Student: The target is the expansin-like EG45 domain of Expansin-like protein 1 from Dictyostelium discoideum.

Target sequence: AGNCGYENLMGPLGPGNLFIAALGPNLYNNGKNCGQCFNISSPYTNRSVVIMATDSCPDSGYCQRSSHFDLSTQAFDVLGAQSIGVLEGLTYYKVPCGVNGN

Starting minibinder: MKVEIKFNGKTVIIDDSKILYKAVAPGKDKNIIYYIAYHPDFKLWVARVANLDENGEPYLIGGLSSKDEKELIEEFRKRYGEDIKWIPVEELN

Predicted starting complex, target first:
Amino acid sequence: AGNCGYENLMGPLGPGNLFIAALGPNLYNNGKNCGQCFNISSPYTNRSVVIMATDSCPDSGYCQRSSHFDLSTQAFDVLGAQSIGVLEGLTYYKVPCGVNGN
Amino acid sequence: MKVEIKFNGKTVIIDDSKILYKAVAPGKDKNIIYYIAYHPDFKLWVARVANLDENGEPYLIGGLSSKDEKELIEEFRKRYGEDIKWIPVEELN
């Protein structure tokens, strides 16, 4: 389960949604952005995806960047090829989440 | 909502504008605090585990969620400990 305590059930498409991300320390803000949705746009594909923050990305490697998202595979695939490894130049903004509960 | 408590000689502020705190409890380690809240936008009960740094600043490290408060409390107790002493937020200073 992620550090936010949602166990991946609070994505923008509802329970079981895999459009999620872990946030680097600045964005995670000690958990205050848990459950916050972001629209992320890619210069590689000219596409965007909405993700929900569900986890913390600890201080290692890429997560120390000031505005880092550690994207699920499903979200990553919208934004760029997995072979790139680290997608640069992504832009983002906060958006409301939809709740697809029962 | 913002909740301020005295915990192990420190003033601890738990602050998340997205949720409504219901109760807090000491964790099993001196640097761990638990809290239960309701997330009105998601209509979801959350129970969370926070680690306190040297300055008493909480950092969320885990928890559980459920649509049902009683289920959440039971599952949290199974995972995090049987002897959790919940203090309703209305009884805090």

Tutor: All the structures and outcomes here are computed predictions, untested by experiment.

Student: The first step changes binder Phe42 to Val and Lys67 to Asn, both in loops. Phe42 rests against target Met10, Gly35, Met52, Cys97 and Val99, while Lys67 grazes Asn102. What happens?

Tutor: It is probably a poorer predicted binder, so the starting design remains the parent for further edits. Val42 only skims the target, and Asn67 makes no lasting contact. Valine may be too small for that hydrophobic patch, though the edits are not separated.

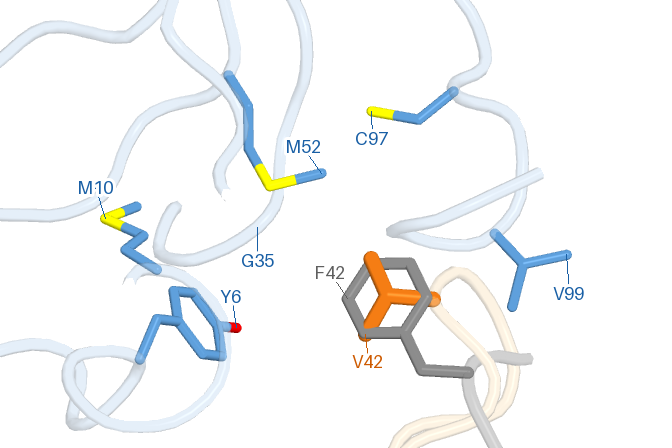
Phe42 to Val, with the old side chain gray, the new one orange, and target residues including Met10, Met52 and Cys97 blue. Each close-up shows one of several predicted models, with close polar atoms joined by dashes; the discussion ignores those that don't recur across predictions.

Student: What about Leu44 to Phe with Val46 to Trp, in binder strand 5? Leu44 lies against target Tyr6 and Met10, and Val46 brushes Tyr6.

Tutor: The pair is predicted to bind far worse, with no reliable placement on the target. One or both rings may be too bulky beside Tyr6.

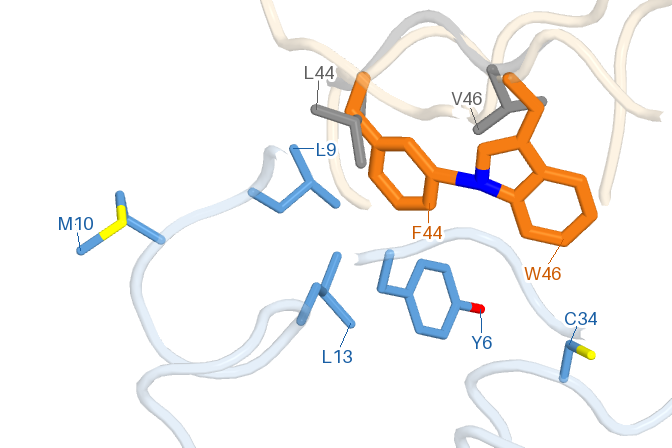
Leu44 to Phe and Val46 to Trp, with target Tyr6, Leu9 and Met10.

Student: On that strand, Arg48 hydrogen-bonds to target Tyr6. How does Arg48 to Tyr fare?

Tutor: It makes a far poorer predicted binder, whose position is uncertain. A rigid ring perhaps cannot reproduce arginine's flexible reach.

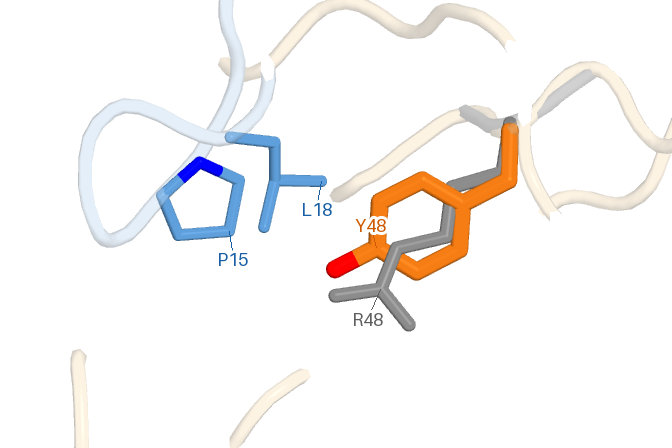
Arg48 to Tyr, with the parent overlaid on the new pose and target Pro15 and Leu18 drawn.

Student: And Ile61 to Leu, in binder strand 6? Ile61 only grazes target Asn3.

Tutor: This is predicted to bind better and becomes the parent. Leu61 touches Asn3 just as lightly, so the contacts don't explain the gain.

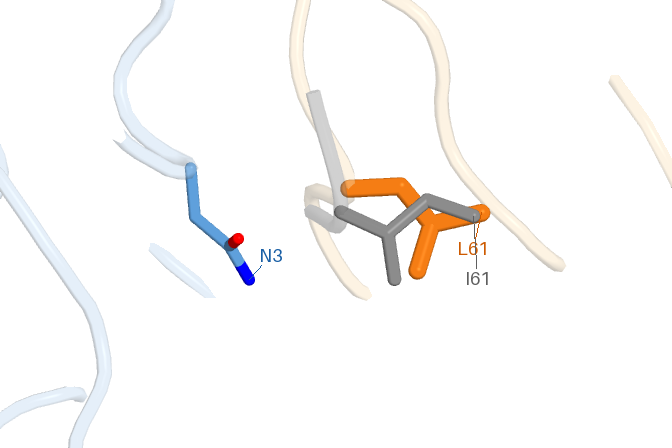
Ile61 to Leu, with target Asn3.

Student: Further along, Ser65 hydrogen-bonds to the backbone of target Gly5 through both its backbone and its side chain. What does Ser65 to Tyr do?

Tutor: The design is predicted to bind far worse, and no convincing complex forms. Tyrosine probably cannot put its hydroxyl where the small serine does.

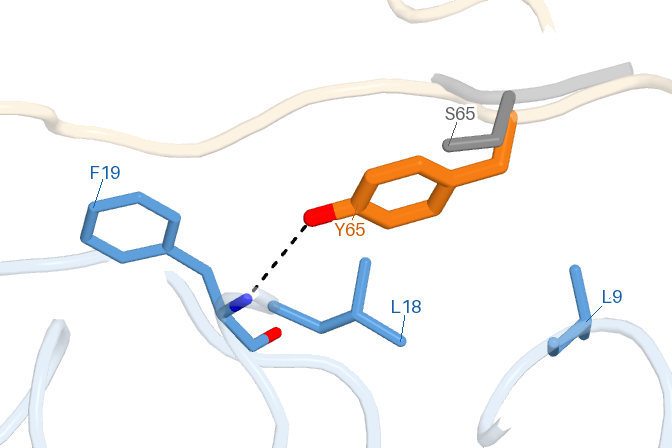
Ser65 to Tyr, with the parent overlaid on the new pose and target Leu9, Leu18 and Phe19 drawn.

Student: Next is Leu60 to Met, also in strand 6. Leu60's backbone hydrogen-bonds to target Tyr28 and Asn30, and the residue nestles against Gly31 and Cys34.

Tutor: That is a much poorer predicted binder, without a dependable pose. Methionine is hydrophobic too, so leucine's particular shape may matter.

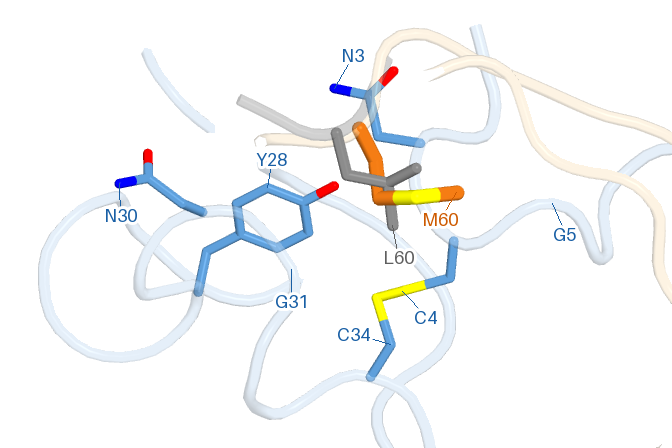
Leu60 to Met, with target Tyr28, Asn30, Gly31 and Cys34.

Student: What about Ser65 to Glu, at the serine bonded to target Gly5?

Tutor: It is predicted to bind far worse and cannot be placed reliably. Taken with tyrosine, this suggests little room for a larger side chain where the two backbones meet.

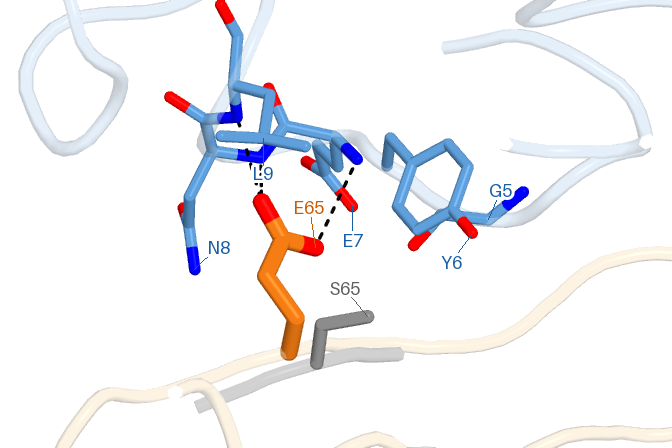
Ser65 to Glu, with target Gly5, Glu7, Asn8 and Leu9.

Student: His39, in binder strand 4, has no stable contact with the target. What comes of His39 to Arg?

Tutor: A slightly better predicted binder, which becomes the parent. Arg39 hydrogen-bonds to target Tyr6 and the backbones of Cys34 and Gly35, and leans on Gly35. Its length and several hydrogen-bond donors likely let it reach partners that histidine cannot.

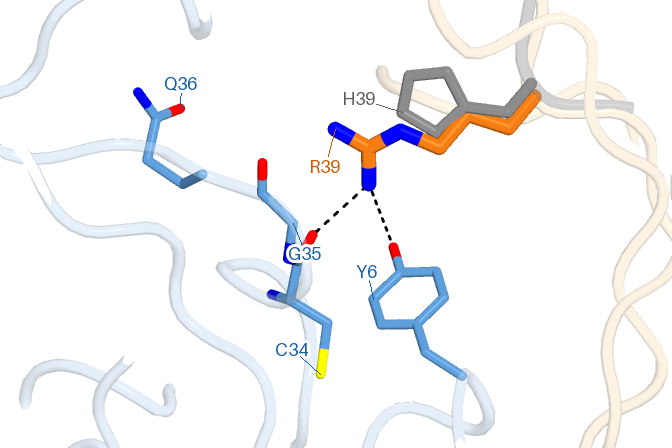
His39 to Arg, with target Tyr6, Cys34 and Gly35.

Student: Does Leu61 to Ile, restoring the original residue at the light contact with target Asn3, change anything?

Tutor: It is predicted to bind about equally well, so the parent keeps leucine. Ile61 still grazes Asn3. Leucine's earlier advantage may depend on the surrounding sequence.

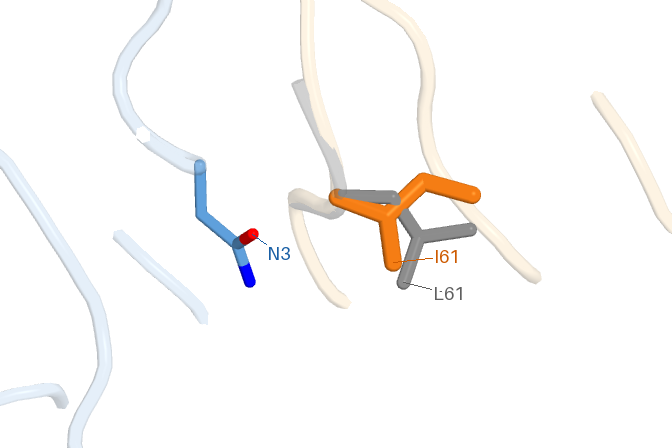
Leu61 to Ile, with target Asn3.

Student: Arg79, in the binder's first helix, forms a salt bridge with target Glu7. How about Arg79 to Tyr?

Tutor: This one is predicted to bind worse. Tyr79 makes no lasting contact, and binder Arg39 and Phe42 lose their packing against target Gly35 and Met52, respectively. The ring may disturb how the binder sits, so the lost salt bridge need not be the cause.

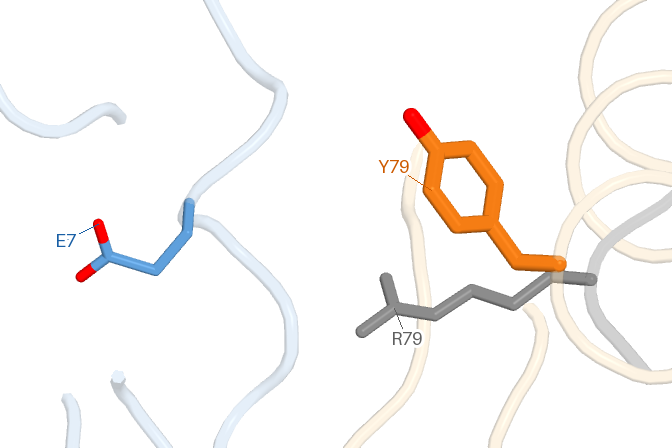
Arg79 to Tyr, with target Glu7.

Student: Back in strand 6, Gly63 lightly touches target Gly5 and Glu7. What follows from Gly63 to Thr?

Tutor: A far poorer predicted binder, with no trustworthy pose. The strand probably runs too close to the target here to fit a branched side chain.

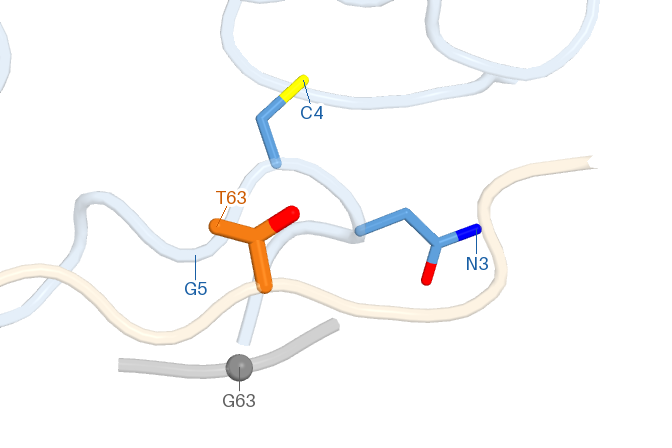
Gly63 to Thr, with target Asn3, Cys4 and Gly5.

Student: And Leu60 to Phe with Gly63 to Tyr? Leu60 now lies against target Asn3, Cys4, Gly31 and Cys34, while Gly63 skims Gly5 and Glu7.

Tutor: Together they are predicted to bind far worse, leaving the placement unresolved. Crowding is plausible, since each position has already resisted a smaller replacement, but neither edit can be singled out.

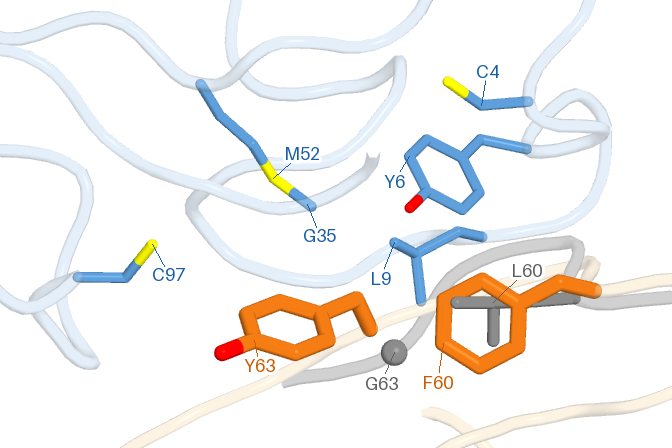
Leu60 to Phe and Gly63 to Tyr, with the parent overlaid on the new pose and target Tyr6, Met52 and Cys97 drawn.

Student: Binder Phe42 now covers target Tyr6, Gly35, Met52 and Cys97. What does Phe42 to Asn give?

Tutor: A much poorer predicted binder that finds no clear docking position. As with valine, the likely problem is losing a broad nonpolar face against this patch.

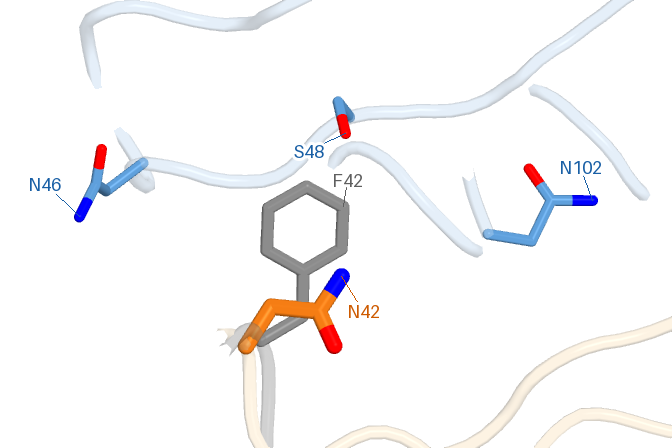
Phe42 to Asn, with the parent overlaid on the new pose and target Asn46, Ser48 and Asn102 drawn.

Student: Another step pairs Asp15 to Trp, in strand 2, with Tyr59 to Thr, in strand 6. Asp15's backbone hydrogen-bonds to target Lys32. Tyr59 rests on target Tyr28 and Asn30 and hydrogen-bonds to Ser56.

Tutor: That design is predicted to bind far worse. Trp15 lies against Lys32, while Thr59 touches and hydrogen-bonds to Asn30 but misses Tyr28 and Ser56. Losing tyrosine's reach may be costly, although Trp15 could contribute.

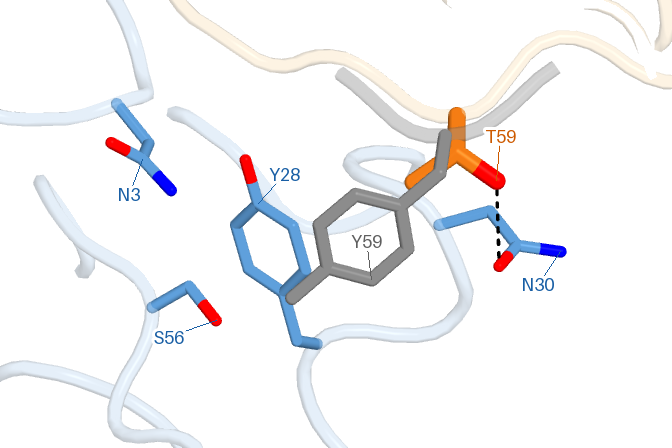
Tyr59 to Thr, with target Tyr28, Asn30 and Ser56.

Student: What about Arg39 to Leu, at the arginine bonded to target Tyr6, Cys34 and Gly35?

Tutor: It is a poorer predicted binder. Leu39 merely brushes Tyr6. Its side chain cannot form hydrogen bonds, which probably explains the decline.

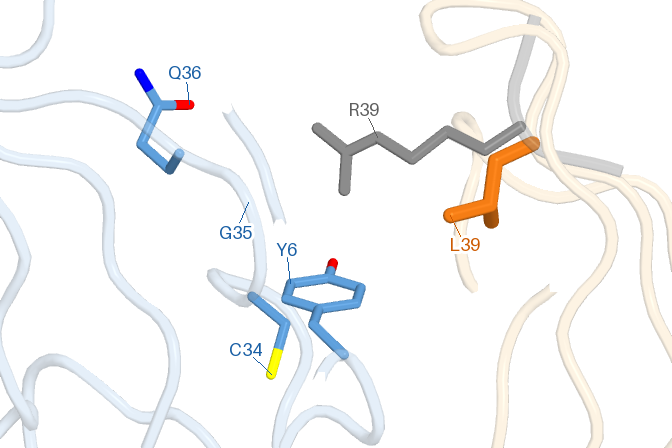
Arg39 to Leu, with target Tyr6, Cys34 and Gly35.

Student: And Arg39 to Asp, starting from those same contacts?

Tutor: It too is predicted to bind worse, so arginine stays. Asp39 has no stable target contact. A short, negative side chain seems ill suited to reaching backbone carbonyls, which need donors.

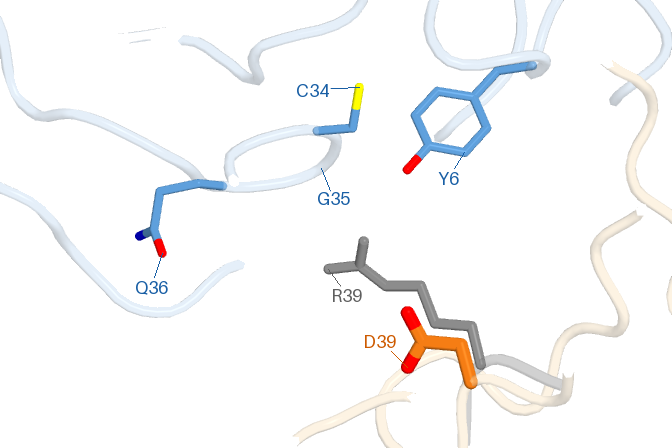
Arg39 to Asp, with target Tyr6, Cys34 and Gly35.

Student: How does Arg79 to Asn fare, at the salt bridge with target Glu7?

Tutor: It is predicted to bind about as well as the parent, which is kept. Asn79 has no lasting contact, so the salt bridge appears dispensable. Binder Arg39 and Phe42 lose the same packing as with Tyr79, so those losses don't explain tyrosine's penalty either.

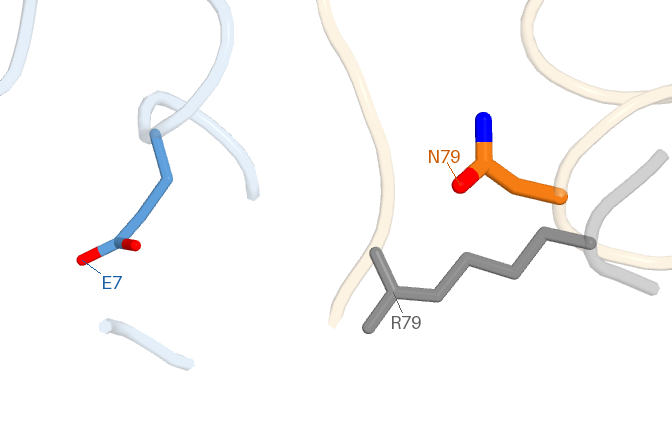
Arg79 to Asn, with target Glu7.

Student: What about Ile19 to Leu with Leu61 to Ile? Ile19 sits in a binder loop without steady target contact, and Leu61 grazes target Asn3.

Tutor: This is a better predicted binder, and both edits are kept. Neither position changes its contacts, but neighboring binder Lys18 now hydrogen-bonds to the backbone of target Cys34 and rests on Gly35, while binder Arg39 gives up its bond to Cys34. Since Leu61 to Ile alone makes little difference, Leu19 probably drives the gain, perhaps by repositioning its loop.

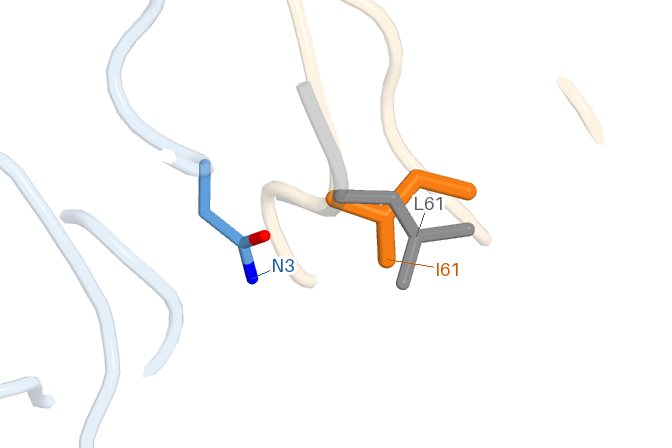
Leu61 to Ile in the paired edit, with target Asn3.

Student: Which design is best overall?

Tutor: That one, which differs from the start only by Ile19 to Leu and His39 to Arg. It is predicted to bind far better than the starting design, with moderate confidence in its modelled interface.

Final sequence: MKVEIKFNGKTVIIDDSKLLYKAVAPGKDKNIIYYIAYRPDFKLWVARVANLDENGEPYLIGGLSSKDEKELIEEFRKRYGEDIKWIPVEELN

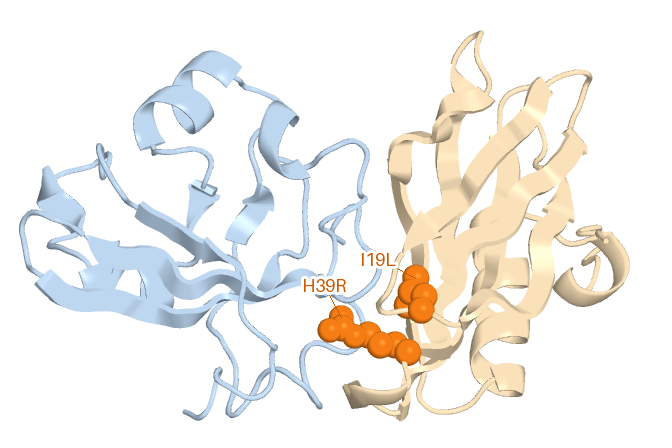
The final complex, with the target pale blue, the binder pale orange and side chains that differ from the start as orange spheres.

Student: So what does this target want from a binder?

Tutor: The predictions favor a closely fitted strand, with binder Leu60, Gly62 and Ser65 bonding backbone to backbone with target Asn30, Asn3 and Gly5, respectively. Along it, they favor tyrosine at 59 to reach target Tyr28 and Ser56, leucine's shape at 60, glycine at 63 and a small serine at 65. Position 61 accepts leucine or isoleucine.

Beside that strand, they favor nonpolar cover for target Tyr6 from binder Phe42, Leu44 and Val46, with the phenylalanine ring extending over target Met52 and Cys97. Long hydrogen-bond donors, binder Arg39 and Lys18, suit the target backbone at Gly35 and Cys34. Binder Leu19 and Arg48 also appear worth keeping, whereas the salt bridge from Arg79 seems optional.

The predictions argue against adding bulk at binder positions 63 and 65 or at 44 and 46 together, reshaping Leu60, shrinking Phe42 or Arg39, and putting tyrosine at 48 or 79.